# A helical minibinder against a DUF7793 protein

The binder covers a surface of helices, strands and loops on a DUF7793 domain-containing protein from Flavobacteriaceae, where hydrophobic side chains lie beside polar and basic ones. All structures here are modeled, and every effect on binding is a prediction rather than a measurement.

Target sequence: MRRSHENKYAIYLITEELMHIIYKKDLSIDLKVAQVVVRDRMKLQNGREMPVLCDIRSVRKVNKQARDYLALEGSQWITALAFLIDPPVTDVISSIYVSTQAQSMPTQSFTDKSEALAFLKQHGQL

Starting binder sequence: MSEKSYFALLIWAIIISLILLISRLKKGDLSEEERKKLLKELRELIAELRDVLFLYREFKKKEE

Predicted structure:
């Protein structure tokens, strides 16, 4: 069963096996925004670790404090992370994917939602 | 969380910021001033990535 939640910054679509976060248009993500988005994600997850699909195609920017927070406290309860982006920086991302994949939480970016979902299904298991 | 996982996610976060900035530069609807500002931000992000990569490599040396 799919449930939805919305706050000022994002729409959350949660199923039994996927947390899908859609960031709102033209959003600049600072520390405060990141904290709210993570707080609501974790409330919806209610102690369950889940794969996360982040649709960032409408996001304007993410500042340093938000990046630091998301990489540490903001990554709790995520088993795998996929980003939906607009084309076309895939070659750069592929190089980073290879460099960071070992022994870390599986993370990748995609322009195609179906490929993102396949990645999360393959890598998002506990 | 291991520090290896933290640095990997931080590197990813910086790459996402670069992707968003490069996407903005490619739209081609920017004034000369807006483009100049974004290019400055791009250089700052690249410097930050280099710093984080250096710290990550130093951490790996200690952990070996």

The 64-residue binder has two helices, and the first makes most of the contacts. Each candidate is built on the running best and compared with it. Edits always name binder residues.

## 1. I16Y/E48W

Binder I16 packs against target I56 and F83. Binder E48 rests on target K64 and forms a salt bridge with R67, close to the like-charged D68.

The model predicts greatly impaired binding and finds no reliable pose. Tyrosine may crowd the hydrophobic site, and tryptophan cannot make the salt bridge. The starting design stays.

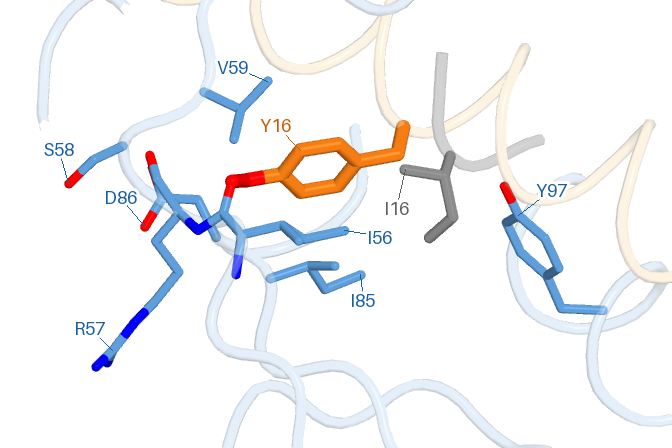
I16Y near target I56, V59 and I85, with the old side chain gray, the new one orange and target residues blue. Throughout, dashed lines are the polar contacts of just the one model drawn; the text goes by what most predictions agree on, which may be fewer bonds.

## 2. A8T/L9F

Binder A8 grazes target T100, and L9 lies against target A71 and M105.

A8T/L9F leaves the design a weaker predicted binder and is dropped. T8 meets target Q103, while F9 adds target L70, S75, I78 and L81. The extra contacts do not explain the decline.

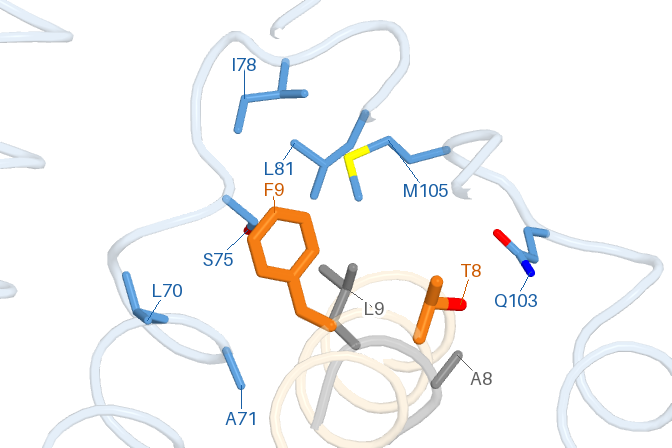
L9F and A8T with target L70, A71, S75, I78, L81, Q103 and M105.

## 3. L9Q/I46K

Binder L9 touches target A71 and M105. I46, on the second helix, has no lasting target contact.

Together these edits strengthen predicted binding, and the candidate becomes the running best. Q9 keeps both contacts and adds a hydrogen bond to target T107, so an amide plausibly suits this partly polar site. K46 stays off the target, though an indirect contribution is possible.

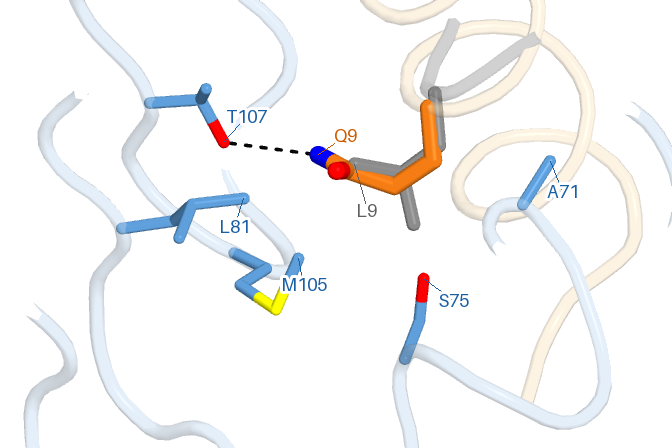
L9Q with target A71, S75, L81, M105 and T107.

## 4. L20I/K26N

Binder L20 packs against target V59 and K61, while K26 makes no steady contact in this design.

Modeling places L20I/K26N about level with the running best, which stays. I20 touches target I56, V59 and R60, and N26 remains free. Binder R24 gains a hydrogen bond to the target R60 backbone, while binder I15 loses target I93. These shifts may cancel.

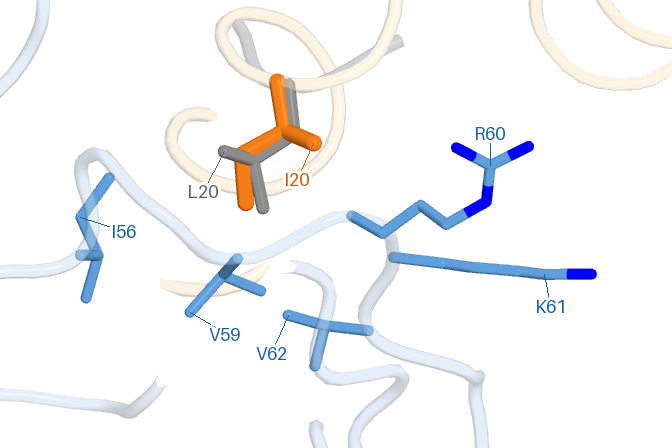
L20I with target I56, V59, R60, K61 and V62.

## 5. S17M/E48Y

Binder S17 hydrogen-bonds to target R67 and the backbone of V62. Binder E48 pairs with that same arginine and touches target K64.

The prediction is much poorer binding, with no dependable pose, and neither edit is kept. Methionine cannot replace the hydroxyl and tyrosine lacks the charge, so R67 probably loses two polar partners at once.

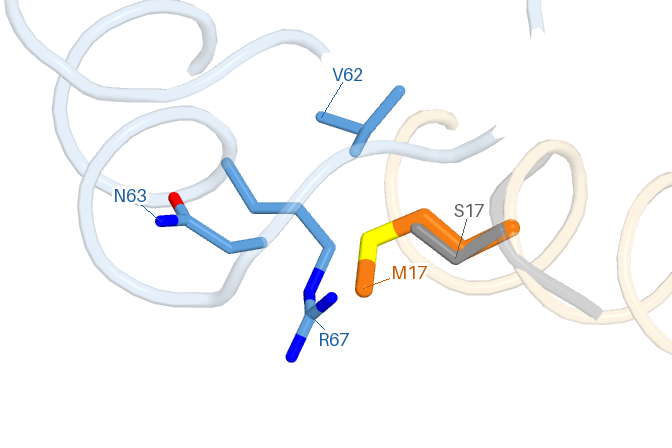
S17M laid onto the earlier design's pose, with target V62, N63 and R67.

## 6. W12N/A13I

Binder W12 spreads across target F83, Y97, T107, Q108 and S109. A13 touches target R67.

W12N/A13I makes a roughly equal binder in the model and is not carried forward. N12 retains only T107, but I13 reaches target L70 and A71 as well as R67, and binder Q9 gains a hydrogen bond to the target M105 backbone. These additions may offset the lost ring.

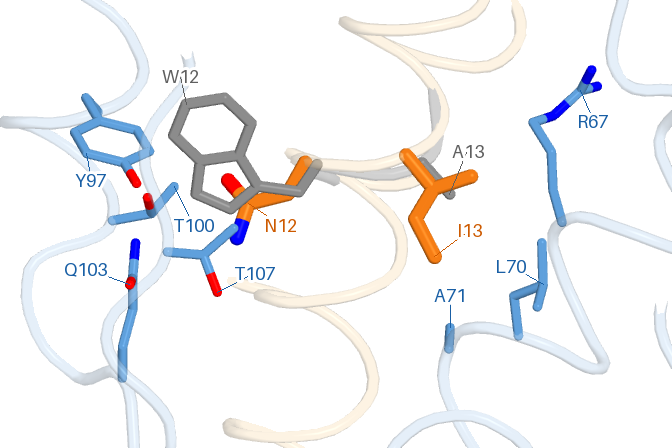
W12N and A13I with target R67, L70, A71, Y97, T100 and T107.

## 7. Q9E/E48M

Binder Q9 touches target A71 and M105 and hydrogen-bonds to T107. Binder E48 sits against target K64 and forms the R67 salt bridge.

These edits sharply weaken predicted binding, leave no credible pose and are discarded. Glutamate may place an unpaired charge among nonpolar neighbors, while methionine gives up the salt bridge. Either could be responsible.

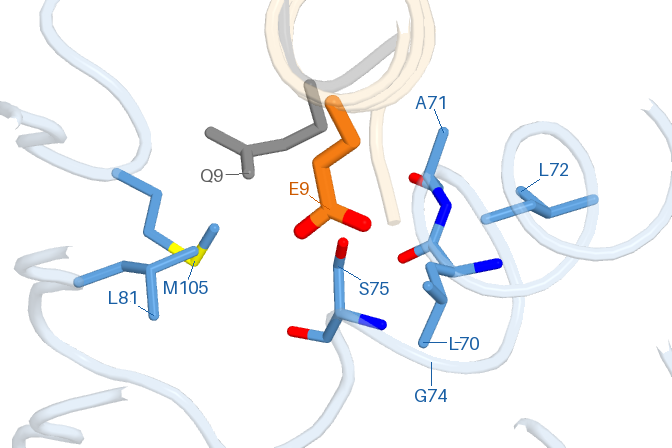
Q9E laid onto the earlier design's pose, with target A71, S75, L81 and M105.

## 8. K4S/Y6F

Binder K4 only brushes target A102, and Y6 rests on target A71 and L72.

Modeling puts K4S/Y6F above the running best, which it replaces. S4 has no steady contact, and F6 keeps both of tyrosine's. Binder E48 gains a salt bridge to target K64, while binder I15 loses target I93. A ring without a hydroxyl may suit the nonpolar A71 and L72, but neither edit is tested alone.

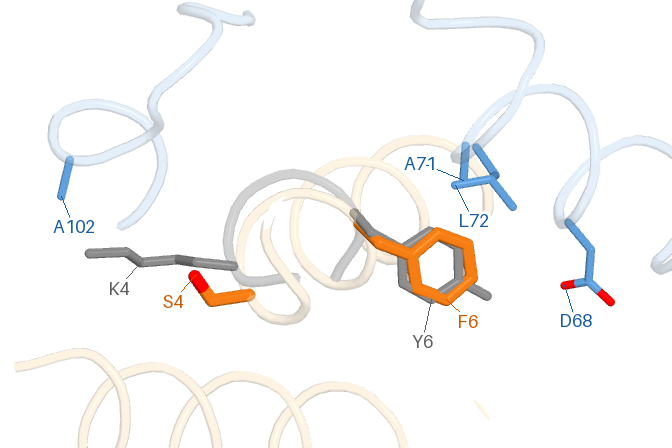
Y6F and K4S with target D68, A71, L72 and A102.

## 9. I11V/K26S

Binder I11 lightly touches target I96, and K26 now lies against target V89.

The model indicates impaired binding, so the running best stays. Neither shorter side chain keeps a steady contact, although binder W12 gains a hydrogen bond to target T100. Lost hydrophobic packing at the edge is one possible cause, and both new residues also favor helices less.

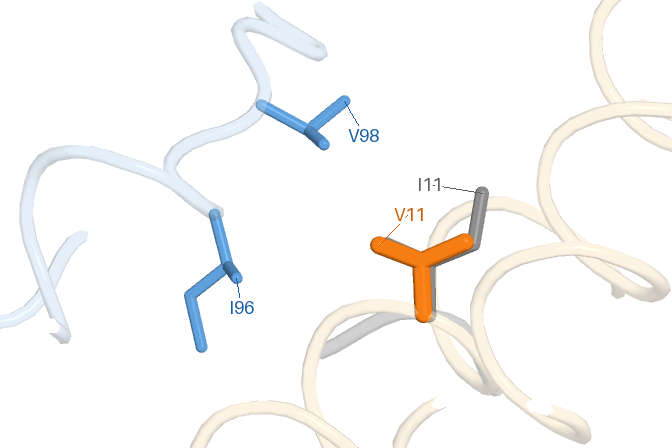
I11V with target I96 and V98.

## 10. L18I/I22A

Binder L18 has no stable target contact, and I22 just reaches target V89.

L18I/I22A leaves the design about as good a predicted binder and is not adopted. I18 stays clear of the target and A22 still grazes V89, suggesting that these side chains add little to the interface.

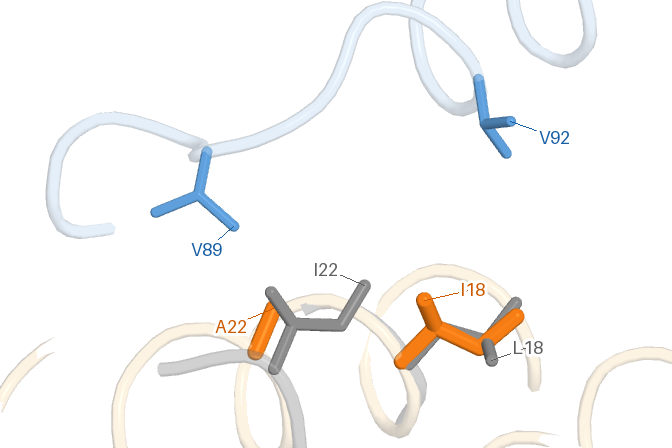
I22A and L18I with target V89 and V92.

## 11. W12N/L45Q

Binder W12 covers target F83, T107, Q108 and S109. L45 skims target R67.

This pair greatly weakens predicted binding and is set aside. N12 touches target Y97 and T107 and hydrogen-bonds to T100, while Q45 touches K64 and hydrogen-bonds to R67.

The first helix also changes its contacts. Binder Q9 trades its bond to target T107 for bonds to S75 and the A71 backbone, F6 loses target A71, and I14 replaces L10 against target R67. The new polar contacts apparently cannot repay the lost packing. Unlike candidate 6, this one has no I13 to compensate.

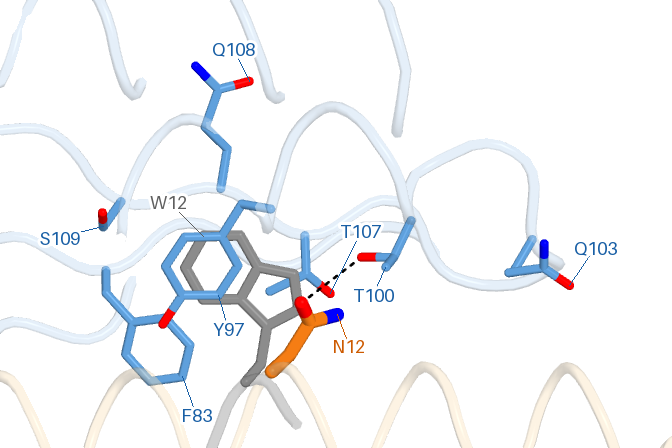
W12N with target F83, Y97, T100, T107, Q108 and S109.

## 12. L20I/K26N

The pair from candidate 4 returns on the current running best. Here binder L20 touches target V59, R60 and K61, and K26 touches target V89.

The model again places it about level with the running best, which is retained. I20 meets target I56, V59 and R60, and N26 grazes V89. Binder R24 gains a hydrogen bond to the target R60 backbone, and binder E41 a salt bridge to target K61. Position 20 seems to accept either aliphatic shape.

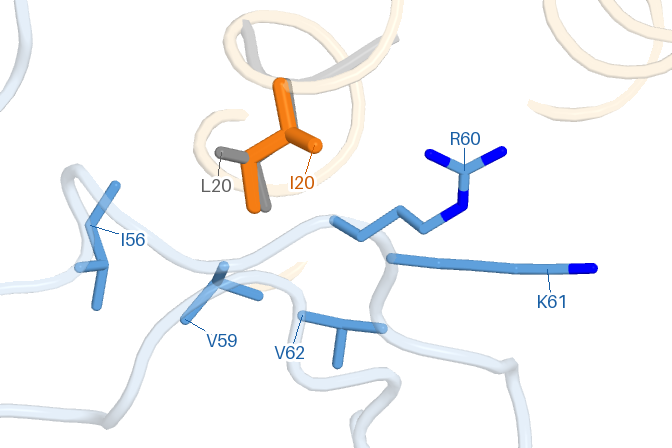
L20I with target I56, V59, R60, K61 and V62.

## 13. Q9H/S17W

Binder Q9 bonds to target T107 and lies against A71 and M105. Binder S17 bonds to target R67 and the V62 backbone.

Predicted binding is severely impaired, no trustworthy pose emerges, and the edits are dropped. Tryptophan is probably too large for serine's site, and histidine may not reproduce glutamine's hydrogen-bond geometry.

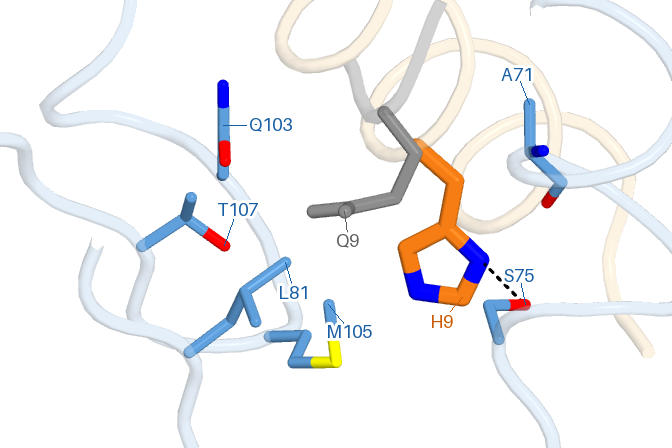
Q9H with target A71, S75, L81, M105 and T107.

## 14. S17V/E34K

Binder S17 holds target R67 and the V62 backbone through hydrogen bonds. E34, on the second helix, has no steady target contact.

S17V/E34K leaves a far weaker predicted binder with no convincing pose, and it is not kept. Even a small replacement at 17 accompanies a large loss, which points to the missing hydroxyl as well as size. The charge reversal at 34 could also contribute.

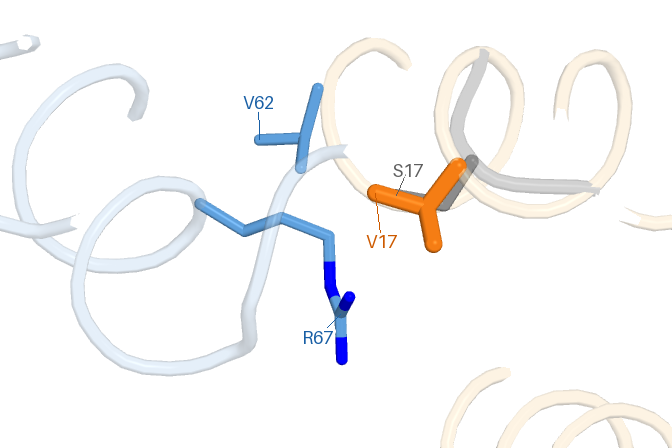
S17V laid onto the earlier design's pose, with target V62 and R67.

## 15. I19Y/L20H

Binder I19 packs against target I85 and I93, and L20 against target V59, R60 and K61.

These edits weaken modeled binding by a wide margin and are discarded. No pose is reliable. Rigid, partly polar rings probably fit this stretch less well than aliphatic side chains do.

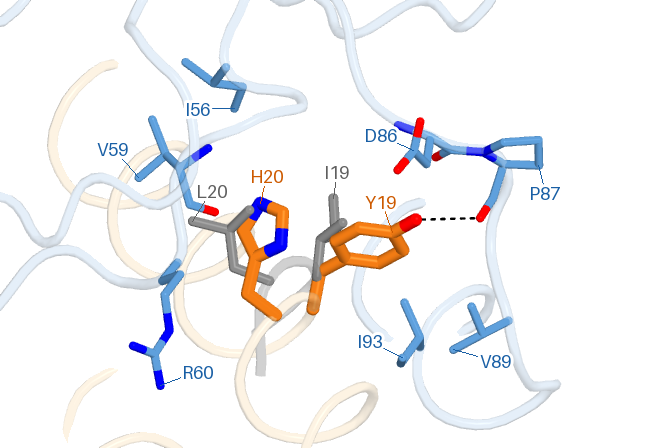
I19Y and L20H with target I56, V59, R60, V89 and I93.

## 16. L10N/R24A

Binder L10 lies against target R67 and A71. Binder R24 touches target R60 despite their like charges.

Modeling places L10N/R24A far below the running best, with no settled pose, so nothing is carried forward. Any relief from charge repulsion seems outweighed by lost packing, and asparagine may also destabilize the helix.

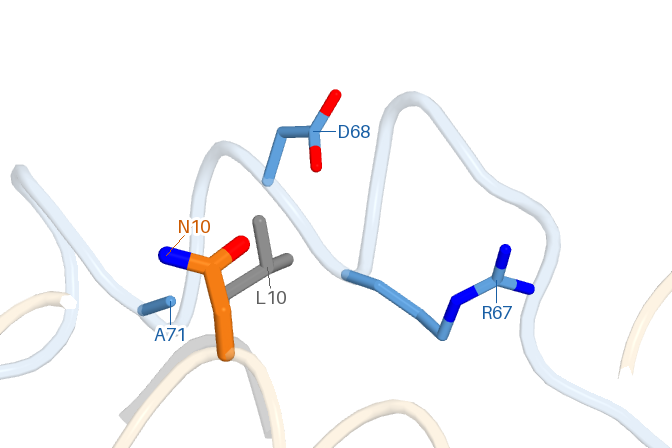
L10N with target R67, D68 and A71.

## 17. F6Y/W12Q

Binder F6 rests on target A71 and L72, and W12 on target F83, T107, Q108 and S109.

The model predicts poorer binding, and the running best stays. Y6 keeps the same contacts. Q12 hydrogen-bonds to target T100 but packs only against T107. The smaller footprint is a likely cause, though the restored hydroxyl at 6 may share in it.

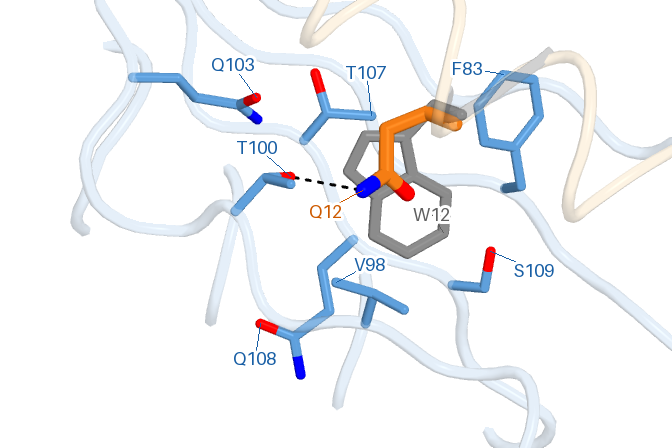
W12Q with target F83, T100, T107, Q108 and S109.

## 18. A8G/W12Q

Binder A8 touches target Q103, and W12 spans target F83 and T107 through S109.

A8G/W12Q leaves a much weaker predicted binder and is dropped. G8 loses its contact, while Q12 touches target F83 and T107 and hydrogen-bonds to S109. Binder S17 gains packing against target R67, and binder L49 loses target I96. Glycine may loosen the helix, compounding the loss of the ring.

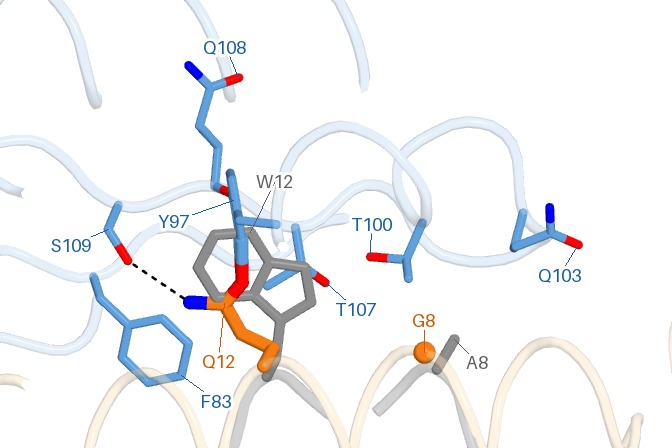
W12Q and A8G with target F83, Q103, T107, Q108 and S109.

## The resulting design

The overall best is candidate 8, carrying K4S/Y6F/L9Q/I46K. It is predicted to bind far better than the start, and its interface is modeled with confidence.

Final binder sequence: MSESSFFAQLIWAIIISLILLISRLKKGDLSEEERKKLLKELRELKAELRDVLFLYREFKKKEE

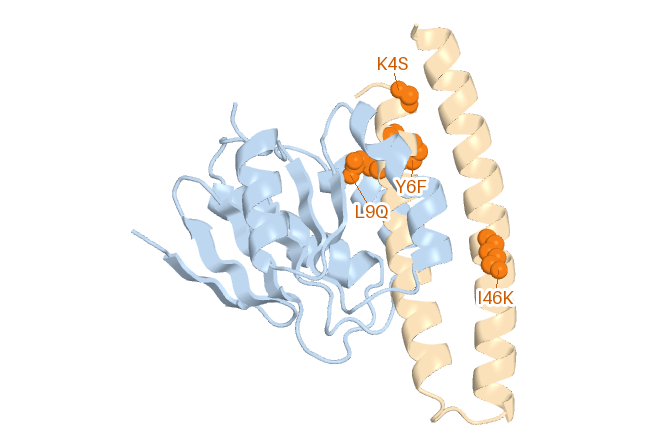
The whole final complex, with the target pale blue, the binder pale orange and side chains that differ from the start as orange spheres.

## What this target wants from a binder

Because every candidate pairs two edits, preferences at single positions are inferences. The predictions favor a helix with aliphatic side chains at binder 10, 16, 19 and 20. L10 meets target R67 and A71, I16 meets I56 and F83, I19 meets I85 and I93, and leucine or isoleucine at 20 meets V59 and R60. They also favor phenylalanine at 6 against target A71 and L72, and tryptophan at 12 over target F83 and T107 through S109. A smaller residue at 12 holds level only alongside A13I.

The favored polar residues are binder Q9 for target T107, S17 for R67 and the V62 backbone, and E48 for K64 and R67. Every candidate that replaces S17 or E48 loses its reliable pose.

The predictions argue against removing those polar partners, putting polar rings at 16, 19 or 20, and introducing glycine at 8 or asparagine at 10. Binder positions 18 and 22 appear more tolerant.